# Stepwise changes to a nanobody against signal peptidase I

The target was signal peptidase I from Hazenella coriacea, a member of the enzyme family that cleaves signal peptides from exported proteins.

Target sequence: MSPNLDDGEIVVMKKAQGVERGEIIFFRSENYNYIKRVIGLPGDRLDLKGGRVYLNGSLLEERYLGQLDQIEIESIHVPKDHLFVLGDDRLNSIDSRHFGFIPIKNVEGIILQ

Starting nanobody (VHH) sequence: EVQLVESGGGLVRAGGSLRLSCAASLRTFSFSDYVMGWFRQDPGKEREFVAAISGDGSITSYPDSVKGRFTISKDNARNAVYLQMNNLKPEDTAVYYCAVGRTLSRRVADVDYWGQGTQVTVSS

The two are predicted to dock like this:
């Protein structure tokens, strides 16, 4: 998932506190580098039902998804200064469903399209 | 291999409390990479989801039947997960199993490893 220089322009840049829902972020956790999509922002309530995300009670439109797993998680409350992130390849991604929330200070860049 | 050992079960009166512990023993197991959980089973029934906690301990999940009464916690330094059970009811009587998986899931099919279980009995 390193930036590719194909037809689309991929620019990785660090934002001070400027992370928005739906953005793809680059961050480091433990000994690994991750590129994941921001699904939850501080204060959000999330539920995962049948692999779909409900944001504050409403089904989140996720046009980038393919095959879904059947994960059921309810009452996820994103704390201050943290993010909930998911990979677009839901079956193969290791993300917040596994390791939990990501501190915003750990974001090193945002992938621009 | 993974070995999970539960403890803390026993007999308690309705309204009482118990704290279950689960110690993980594994030489190649990175405890912080895995979701831990608790399931329970009545005789003749399938195992029922009770609680799950993410690898770093920051996300927890509970069914409505125990929400507000049970609390899961995790100590990655000691490779241990705990279940604090308060305001116990006779319906909570079951064998409680520690579980390990790769994802936060309520499904038995998504569990990779099980403990041998510890009996909790709540008398009325």
């Amino acid at each position: 998932m390193s930036p590719n220089l194909d037809d689309g322009e991929i620019v990785v840049m660090k934002k001070a506190q400027g992370v928005e829902r739906g953005e793809i972020i680059f961050f480091r956790s433990e000994n690994y580098n991750y590129i994941k999509r921001v699904i939850g922002l501080p204060g959000d309530r999330l539920d995962l039902k049948g692999g779909r995300v409900y944001l504050n009670g409403s089904l989140l439109e996720e046009r980038y998804l393919g095959q879904l797993d059947q994960i059921e998680i309810e009452s996820i409350h994103v704390p201050k200064d943290h993010l909930f992130v998911l990979g677009d390849d839901r079956l193969n991604s290791i993300d917040s469903r596994h390791f939990g929330f990501i501190p915003i200070k750990n974001v090193e860049g945002i992938i621009l399209q | 291999e993974v070995q999970l050992v539960e403890s803390g079960g026993g007999l308690v009166r309705a309204g009482g409390s118990l704290r279950l512990s689960c110690a993980a023993s594994l030489r190649t197991f990175s405890f912080s990479d895995y979701v831990m959980g608790w399931f329970r089973q009545d005789p003749g029934k399938e195992r029922e989801f009770v609680a799950a906690i993410s690898g770093d301990g920051s996300i927890t999940s509970y069914p409505d039947s125990v929400k507000g009464r049970f609390t899961i916690s995790k100590d990655n330094a000691r490779n241990a997960v705990y279940l604090q059970m308060n305001n116990l009811k006779p319906e909570d009587t079951a064998v409680y199993y520690c579980a390990v998986g790769r994802t936060l899931s309520r499904r038995v099919a998504d569990v990779d490893y099980w403990g041998q279980g510890t009996q909790v009995t709540v008398s009325s």

The site on the target comprised the Q70–E74 loop, the S96–F99 helix, loop residues E30, G100 and F101, and strand residues I76 and F84. Numbering ran sequentially along each chain, with no antibody scheme. All structures and outcomes were computed, and no laboratory assay stood behind any verdict.

Every swap was in the binder. Each step was built on the best design so far and compared with it, and swaps were carried forward only where stated. The starting nanobody could not be placed reliably on the target.

## The binder's loops and the target helix

Step 1 introduced D56W + T103V, and the predicted complex was likely no different from the starting one. Replacing a CDR2 acid and a CDR3 hydroxyl with hydrophobic groups left the placement just as uncertain, with no contacts to interpret.

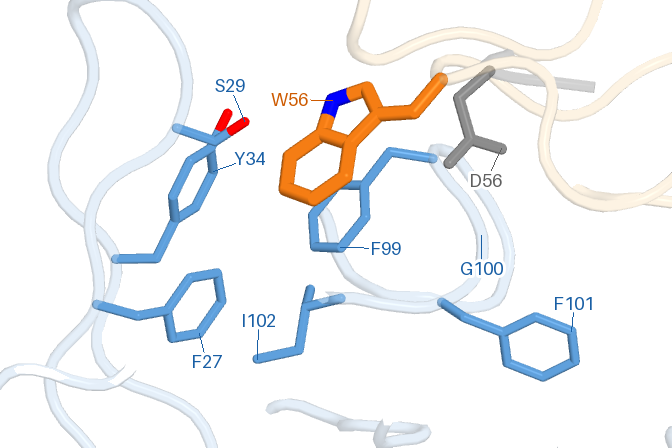
D56W near target Y34, F99 and F101, with the old side chain in gray, the new one in orange and target residues in blue. The close-ups each come from a single predicted structure, whose polar contacts are dashed; the text follows the consensus of the predictions, so the two can differ.

In step 2, G55R on its own appeared to favor predicted binding greatly, and it was carried forward. The nanobody now took a defined position, with R55 in CDR2 forming a salt bridge to target E30, a main-chain hydrogen bond to target H98, and packing against target H98 and F99. A long side chain in place of flexible glycine may have both covered the helix and steadied the loop.

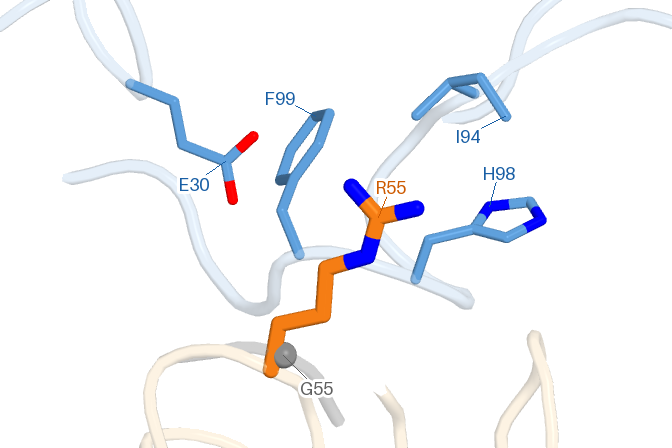
G55R with target E30, I94, H98 and F99.

In the G101M variant of step 3, the modelled interaction was weakened. Neither residue at this CDR3 position kept a consistent contact with the target. Elsewhere, binder D56 lost its backbone bond to target F99, and binder I59 left target I76 and S96. Despite gains that included a salt bridge from binder K67 to target E74, the added bulk seemed to disturb CDR2 indirectly.

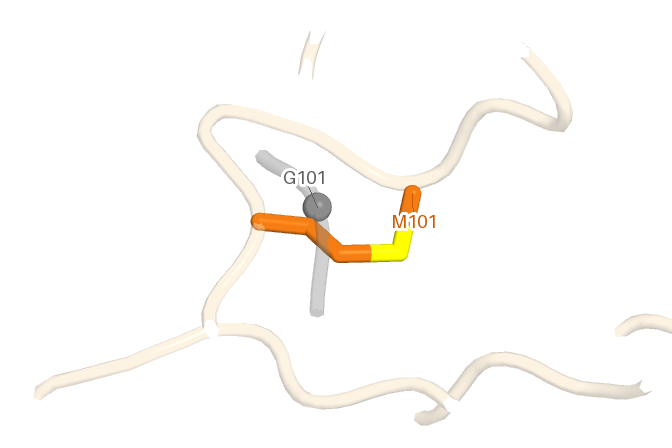
G101M, with no target residue near enough to be drawn.

With V35Q, in step 4, the predicted complex was likely far looser than with the best design so far. V35 in CDR1 had rested against target H98, whereas the variant had no dependable placement. A longer, polar amide probably fitted poorly where a compact hydrophobic group had met the histidine ring.

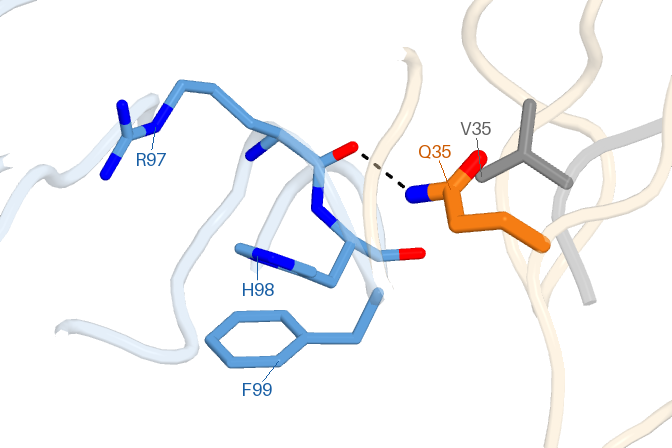
V35Q beside target R97, H98 and F99.

In step 5, S58L alone appeared to disfavor computed binding. The CDR2 serine had hydrogen-bonded to the backbone of target F101, while leucine only packed against that residue. Binder D56 picked up a bond to the same backbone, but binder S61 lost its bond to target E74. Added hydrophobic surface apparently did not make up for the hydroxyl.

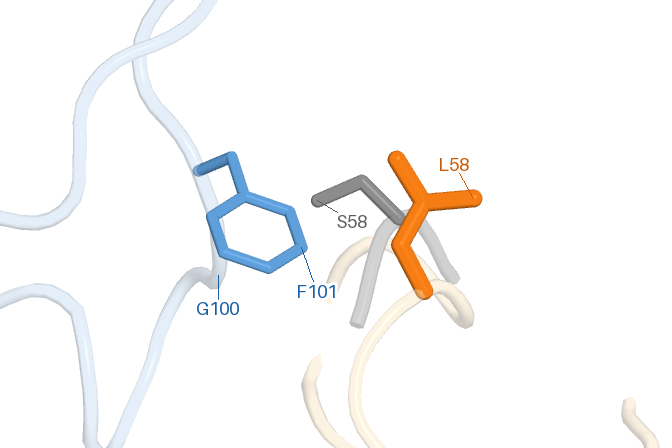
S58L beside target G100 and F101.

## CDR2 and CDR3 along the target's loop and helix

In the D56N + R106K variant of step 6, the predicted interaction was strengthened, and both swaps were kept. N56 retained the main-chain bond to target F99, packed against it, and added hydrogen bonds to the backbone of target F99 and F101. Unlike a carboxylate, an amide can donate as well as accept such bonds. In CDR3, K106 preserved arginine's backbone bond and packing with target E72 and its salt bridge to target E74, which it now also lay against. Neither swap could be credited separately.

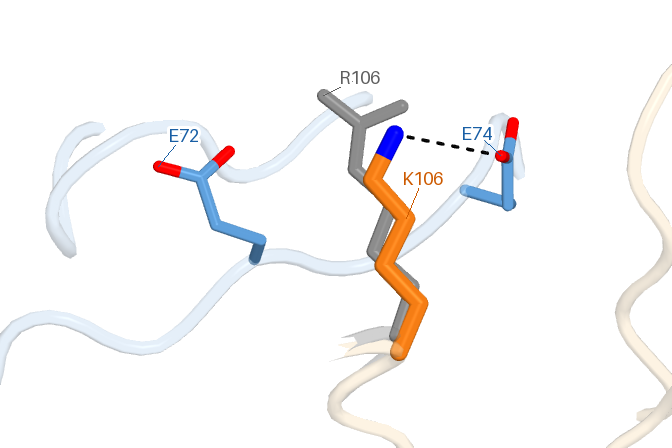
R106K with target E72 and E74.

Step 7 brought L104I + S105D, and the modelled complex was likely much looser. Binder position 104 still touched target I73 and bonded to the backbone of target R97, while position 105 still met target I71 and the backbone of target E72. The contacts therefore did not explain the loss, although an acid near the target's glutamates or a branch close to the CDR3 backbone could have been costly.

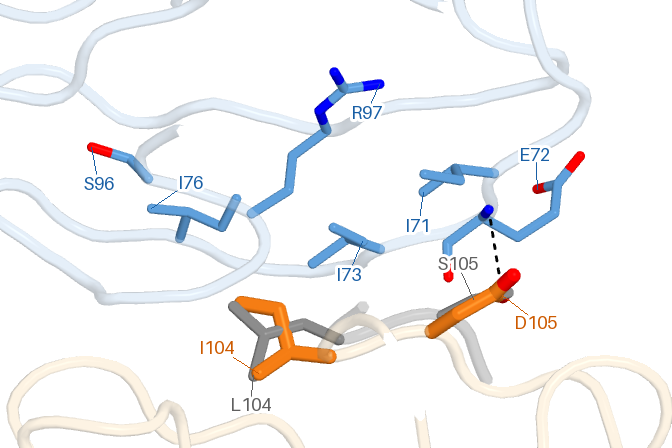
L104I + S105D with target I71, E72, I73 and R97.

Taken together, S54Y + R55Y in step 8 appeared to disfavor predicted binding severely. Binder S54 had only grazed target H98, F99 and G100, with R55 lying along the helix. With both tyrosines, no reliable arrangement emerged. Adjacent rings may have crowded CDR2, but their separate effects were unresolved.

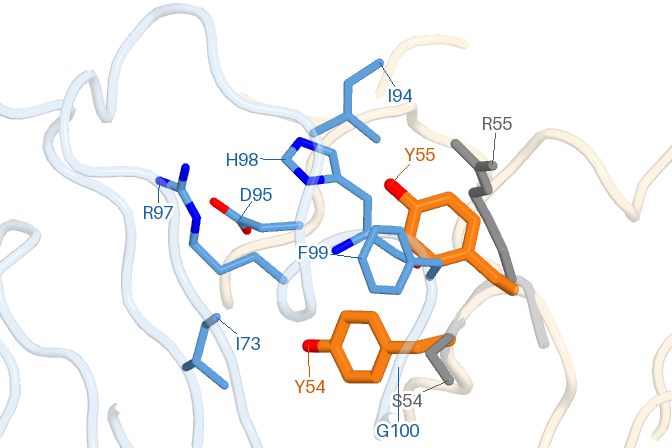
S54Y + R55Y laid onto the earlier design's pose, with target R97, H98, F99 and G100.

In the S54R + R107Y variant of step 9, the computed interaction was greatly weakened. R54 reached target I73, H98 and G100 and bonded to the backbone of target R97. In CDR3, however, R107 had bonded to the backbone of target Q70 and packed against target Q70 and E72, which tyrosine scarcely reached. Binder L104 also lost target I73, suggesting that the new arginine competed for occupied space.

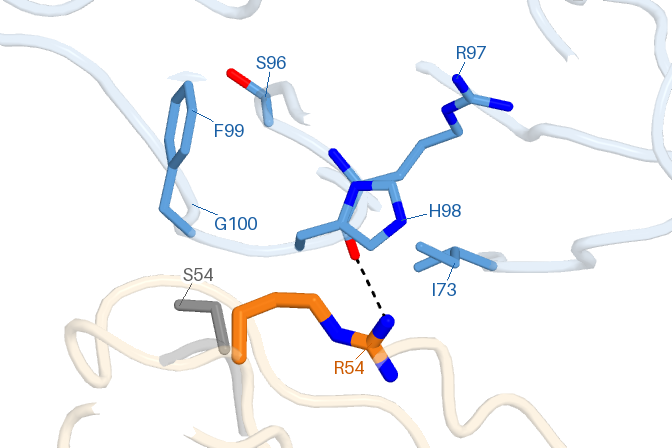
S54R among target I73, R97, H98 and G100.

With R55Q, in step 10, the predicted complex was likely tighter, and this became the best design so far. Glutamine kept the backbone bond to target H98 and the packing against target H98 and F99. Arginine's salt bridge to target E30 was already absent in the preceding design, so its charge was probably dispensable. Binder R102 gained a backbone hydrogen bond to target H98 and binder L104 settled against target R97, while binder T103 left target H98.

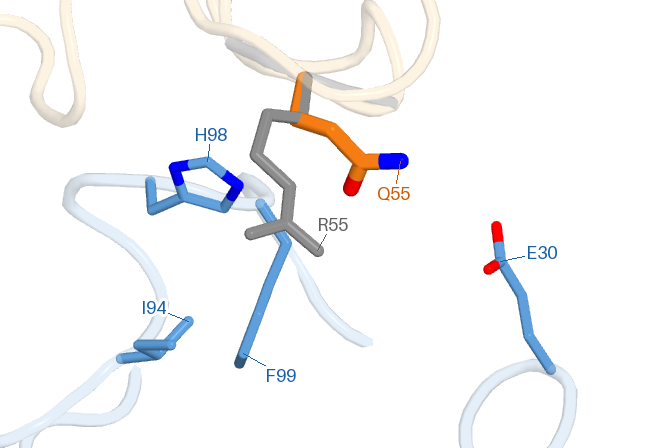
R55Q with target E30, I94, H98 and F99.

In step 11, Q55R + L104A appeared to disfavor modelled binding strongly. Arginine made the same contacts as glutamine, though it reversed the previous gain. A104 still touched target I73 but lacked leucine's packing and backbone bond with target R97, and binder S105 lost target I71. The shorter side chain may have seated CDR3 less firmly, adding to the cost of the reversal.

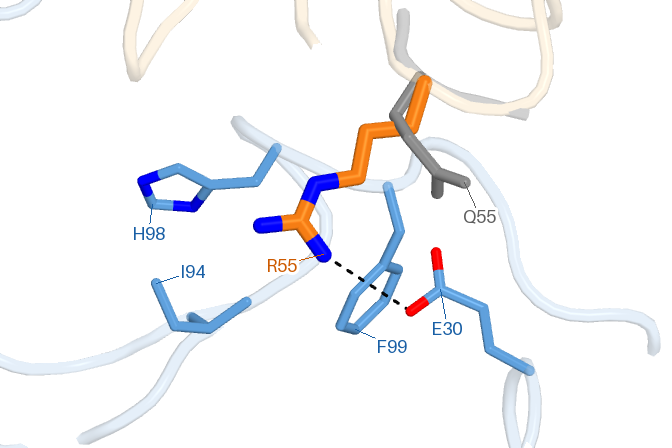
Q55R with target E30, I94, H98 and F99.

## CDR2 and the surface around target G100 and F101

In the I59M + R102Y variant of step 12, the predicted interaction was sharply weakened. M59 in CDR2 met the same patch as isoleucine, comprising target I76, F84, G100 and F101. Y102 in CDR3 packed against target H98, where R102 had made a backbone hydrogen bond. Either that lost bond or methionine's greater flexibility could have contributed.

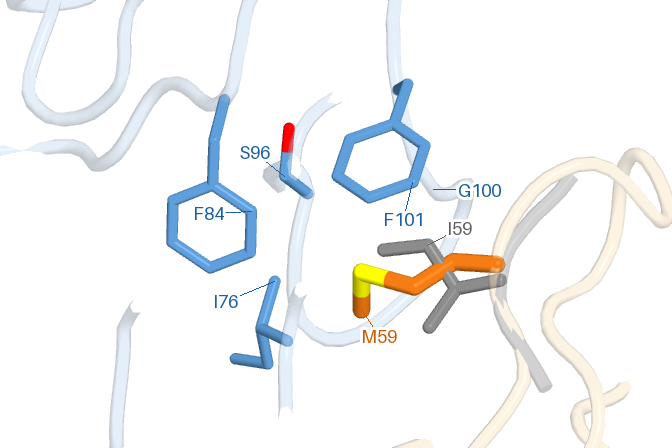
I59M against target I76, F84, G100 and F101.

The complex computed for S58D + S105T, in step 13, was likely far looser. D58 kept serine's hydrogen bond and packing with target F101, but nearby binder N56 lost its main-chain bond and packing with target F99. T105 gave up serine's contacts with target I71 and E72. A new charge and an extra methyl group may each have unsettled a closely fitted loop.

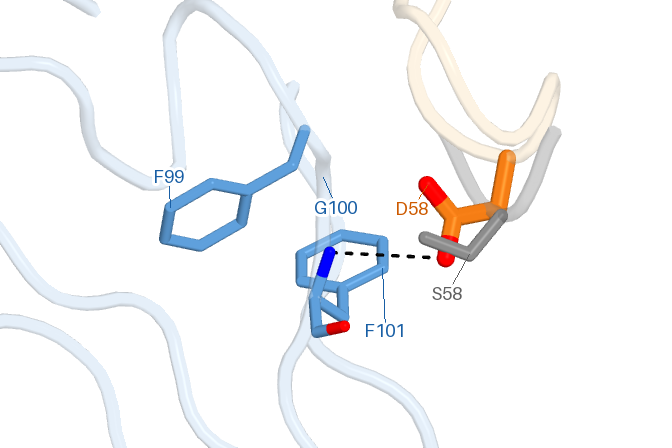
S58D beside target F99, G100 and F101.

Taken on its own, S54T in step 14 appeared to disfavor predicted binding heavily. Threonine pressed against target H98 and G100, which serine had merely brushed. Although new hydrogen bonds formed to the helix, binder F49, L104 and S105 lost their packing with target E74, R97 and I71, respectively, and binder D64 approached the like charge of target E74. One methyl group seemed enough to shift the wider interface.

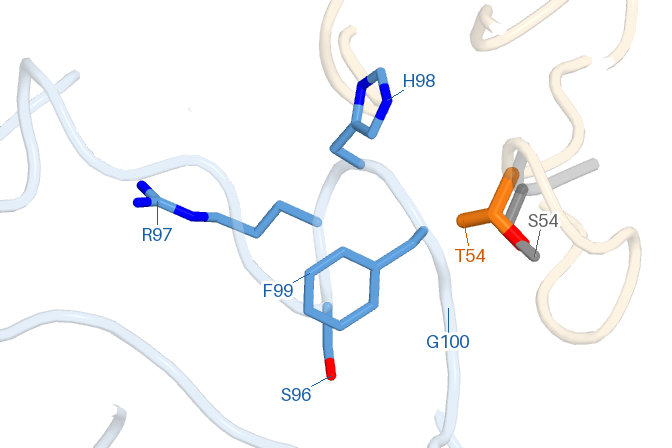
S54T with target R97, H98, F99 and G100.

In the S54D + Q55R variant of step 15, the modelled interaction was much weakened. The contacts of both binder positions with the target helix gave way to an uncertain placement. Because R55 had supported a defined complex earlier, suspicion fell mainly on aspartate, whose charge would be costly to bury.

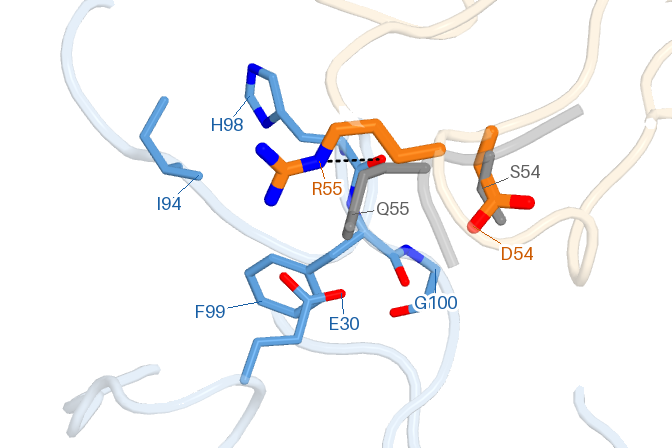
S54D + Q55R with target E30, H98, F99 and G100.

With S54D + L104I, in step 16, the predicted complex was likely far looser. L104 had engaged target I73 and R97, but the variant could not be positioned with confidence. I104 had kept its contacts in step 7, so aspartate was again the likelier reason for the lost placement, though it was never tested alone.

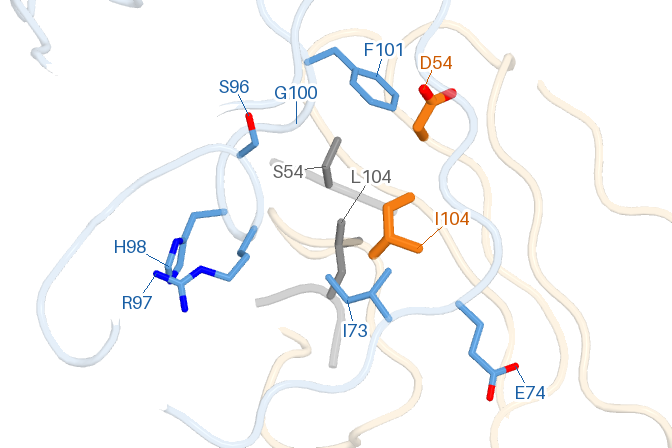
S54D + L104I with target I73, R97, H98 and G100.

In step 17, D33L + S58F appeared to disfavor computed binding by a wide margin. In CDR1, D33 had made a backbone hydrogen bond to target H98, while leucine made no lasting contact. F58 lay against target H82 and F101 but lacked serine's bond to the latter's backbone. As in step 5, exchanging polar bonding for hydrophobic bulk seemed a poor trade, although either swap could have dominated.

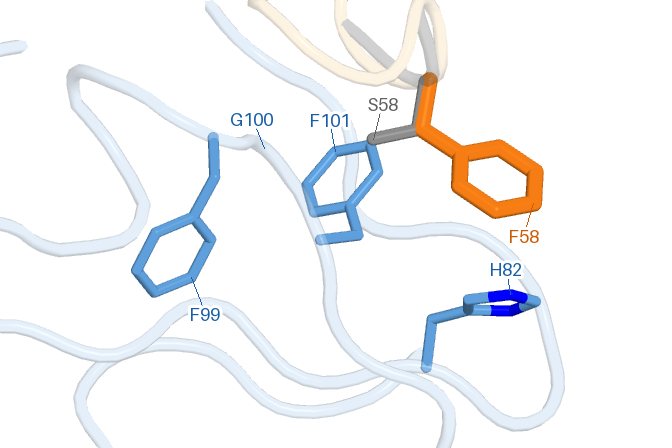
S58F near target H82, G100 and F101.

In the I59R variant of step 18, the predicted interaction was severely weakened. Isoleucine had nestled among target I76, F84, G100 and F101, and arginine left the nanobody without a settled position. A long, charged side chain was probably incompatible with this largely nonpolar patch.

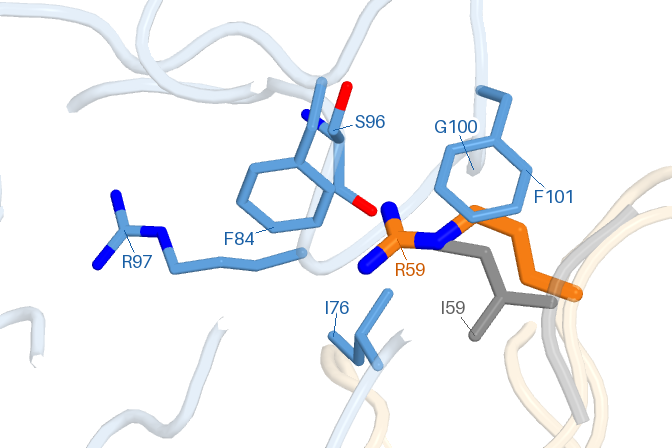
I59R laid onto the earlier design's pose, with target I76, F84, G100 and F101.

Step 19 introduced S54W, and the modelled complex was likely much looser. Serine's light contact with target H98, F99 and G100 was replaced by no trustworthy arrangement at all. As with threonine, the result suggested that there was little spare room at this position.

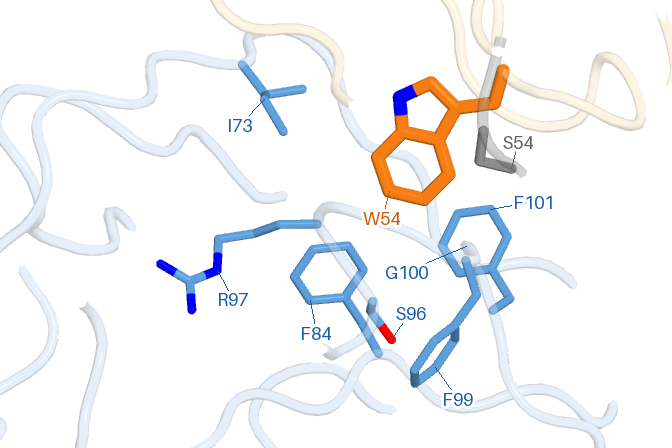
S54W among target I73, F84, R97, G100 and F101.

## The whole interface

The best design overall came from step 10 and carried G55Q + D56N + R106K relative to the start. It was predicted to bind far better than the starting nanobody, with a confidently modelled interface.

Final sequence: EVQLVESGGGLVRAGGSLRLSCAASLRTFSFSDYVMGWFRQDPGKEREFVAAISQNGSITSYPDSVKGRFTISKDNARNAVYLQMNNLKPEDTAVYYCAVGRTLSKRVADVDYWGQGTQVTVSS

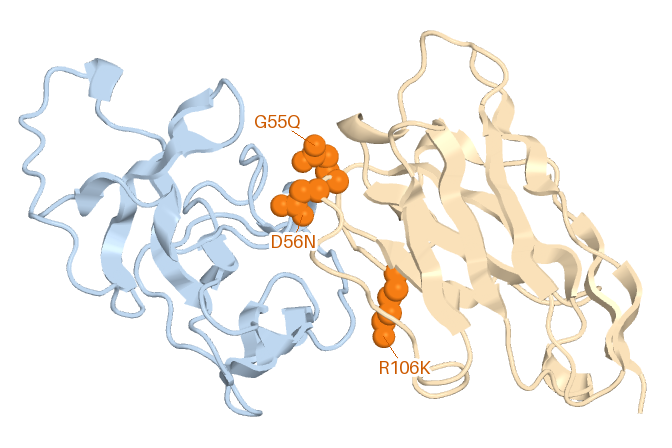
The final complex, with the target in pale blue, the binder in pale orange and the side chains that differ from the start as orange spheres.

The predictions favored a binder that hydrogen-bonded to exposed target backbone. Along target H98–F101, this meant neutral, polar CDR2 residues: glutamine at 55, asparagine at 56 (tested only alongside K106) and serine at 58. Compact hydrophobic side chains supported them, with binder V35 on target H98 and binder I59 among target I76, F84 and F101. In CDR3, the favored arrangement had leucine at 104 spanning target I73 and R97, small serine at 105, and basic residues at 106 and 107 following the target's acidic Q70–E74 loop. Binder D33 and R102 added backbone hydrogen bonds to target H98.

The predictions disfavored glutamine at binder position 35, a positive charge at 59, hydrophobic bulk at 58 and methionine in place of glycine at 101. Every variant that replaced binder S54 fared far worse, even those that gained contacts there, so the models favored keeping this lightly touching residue small and uncharged.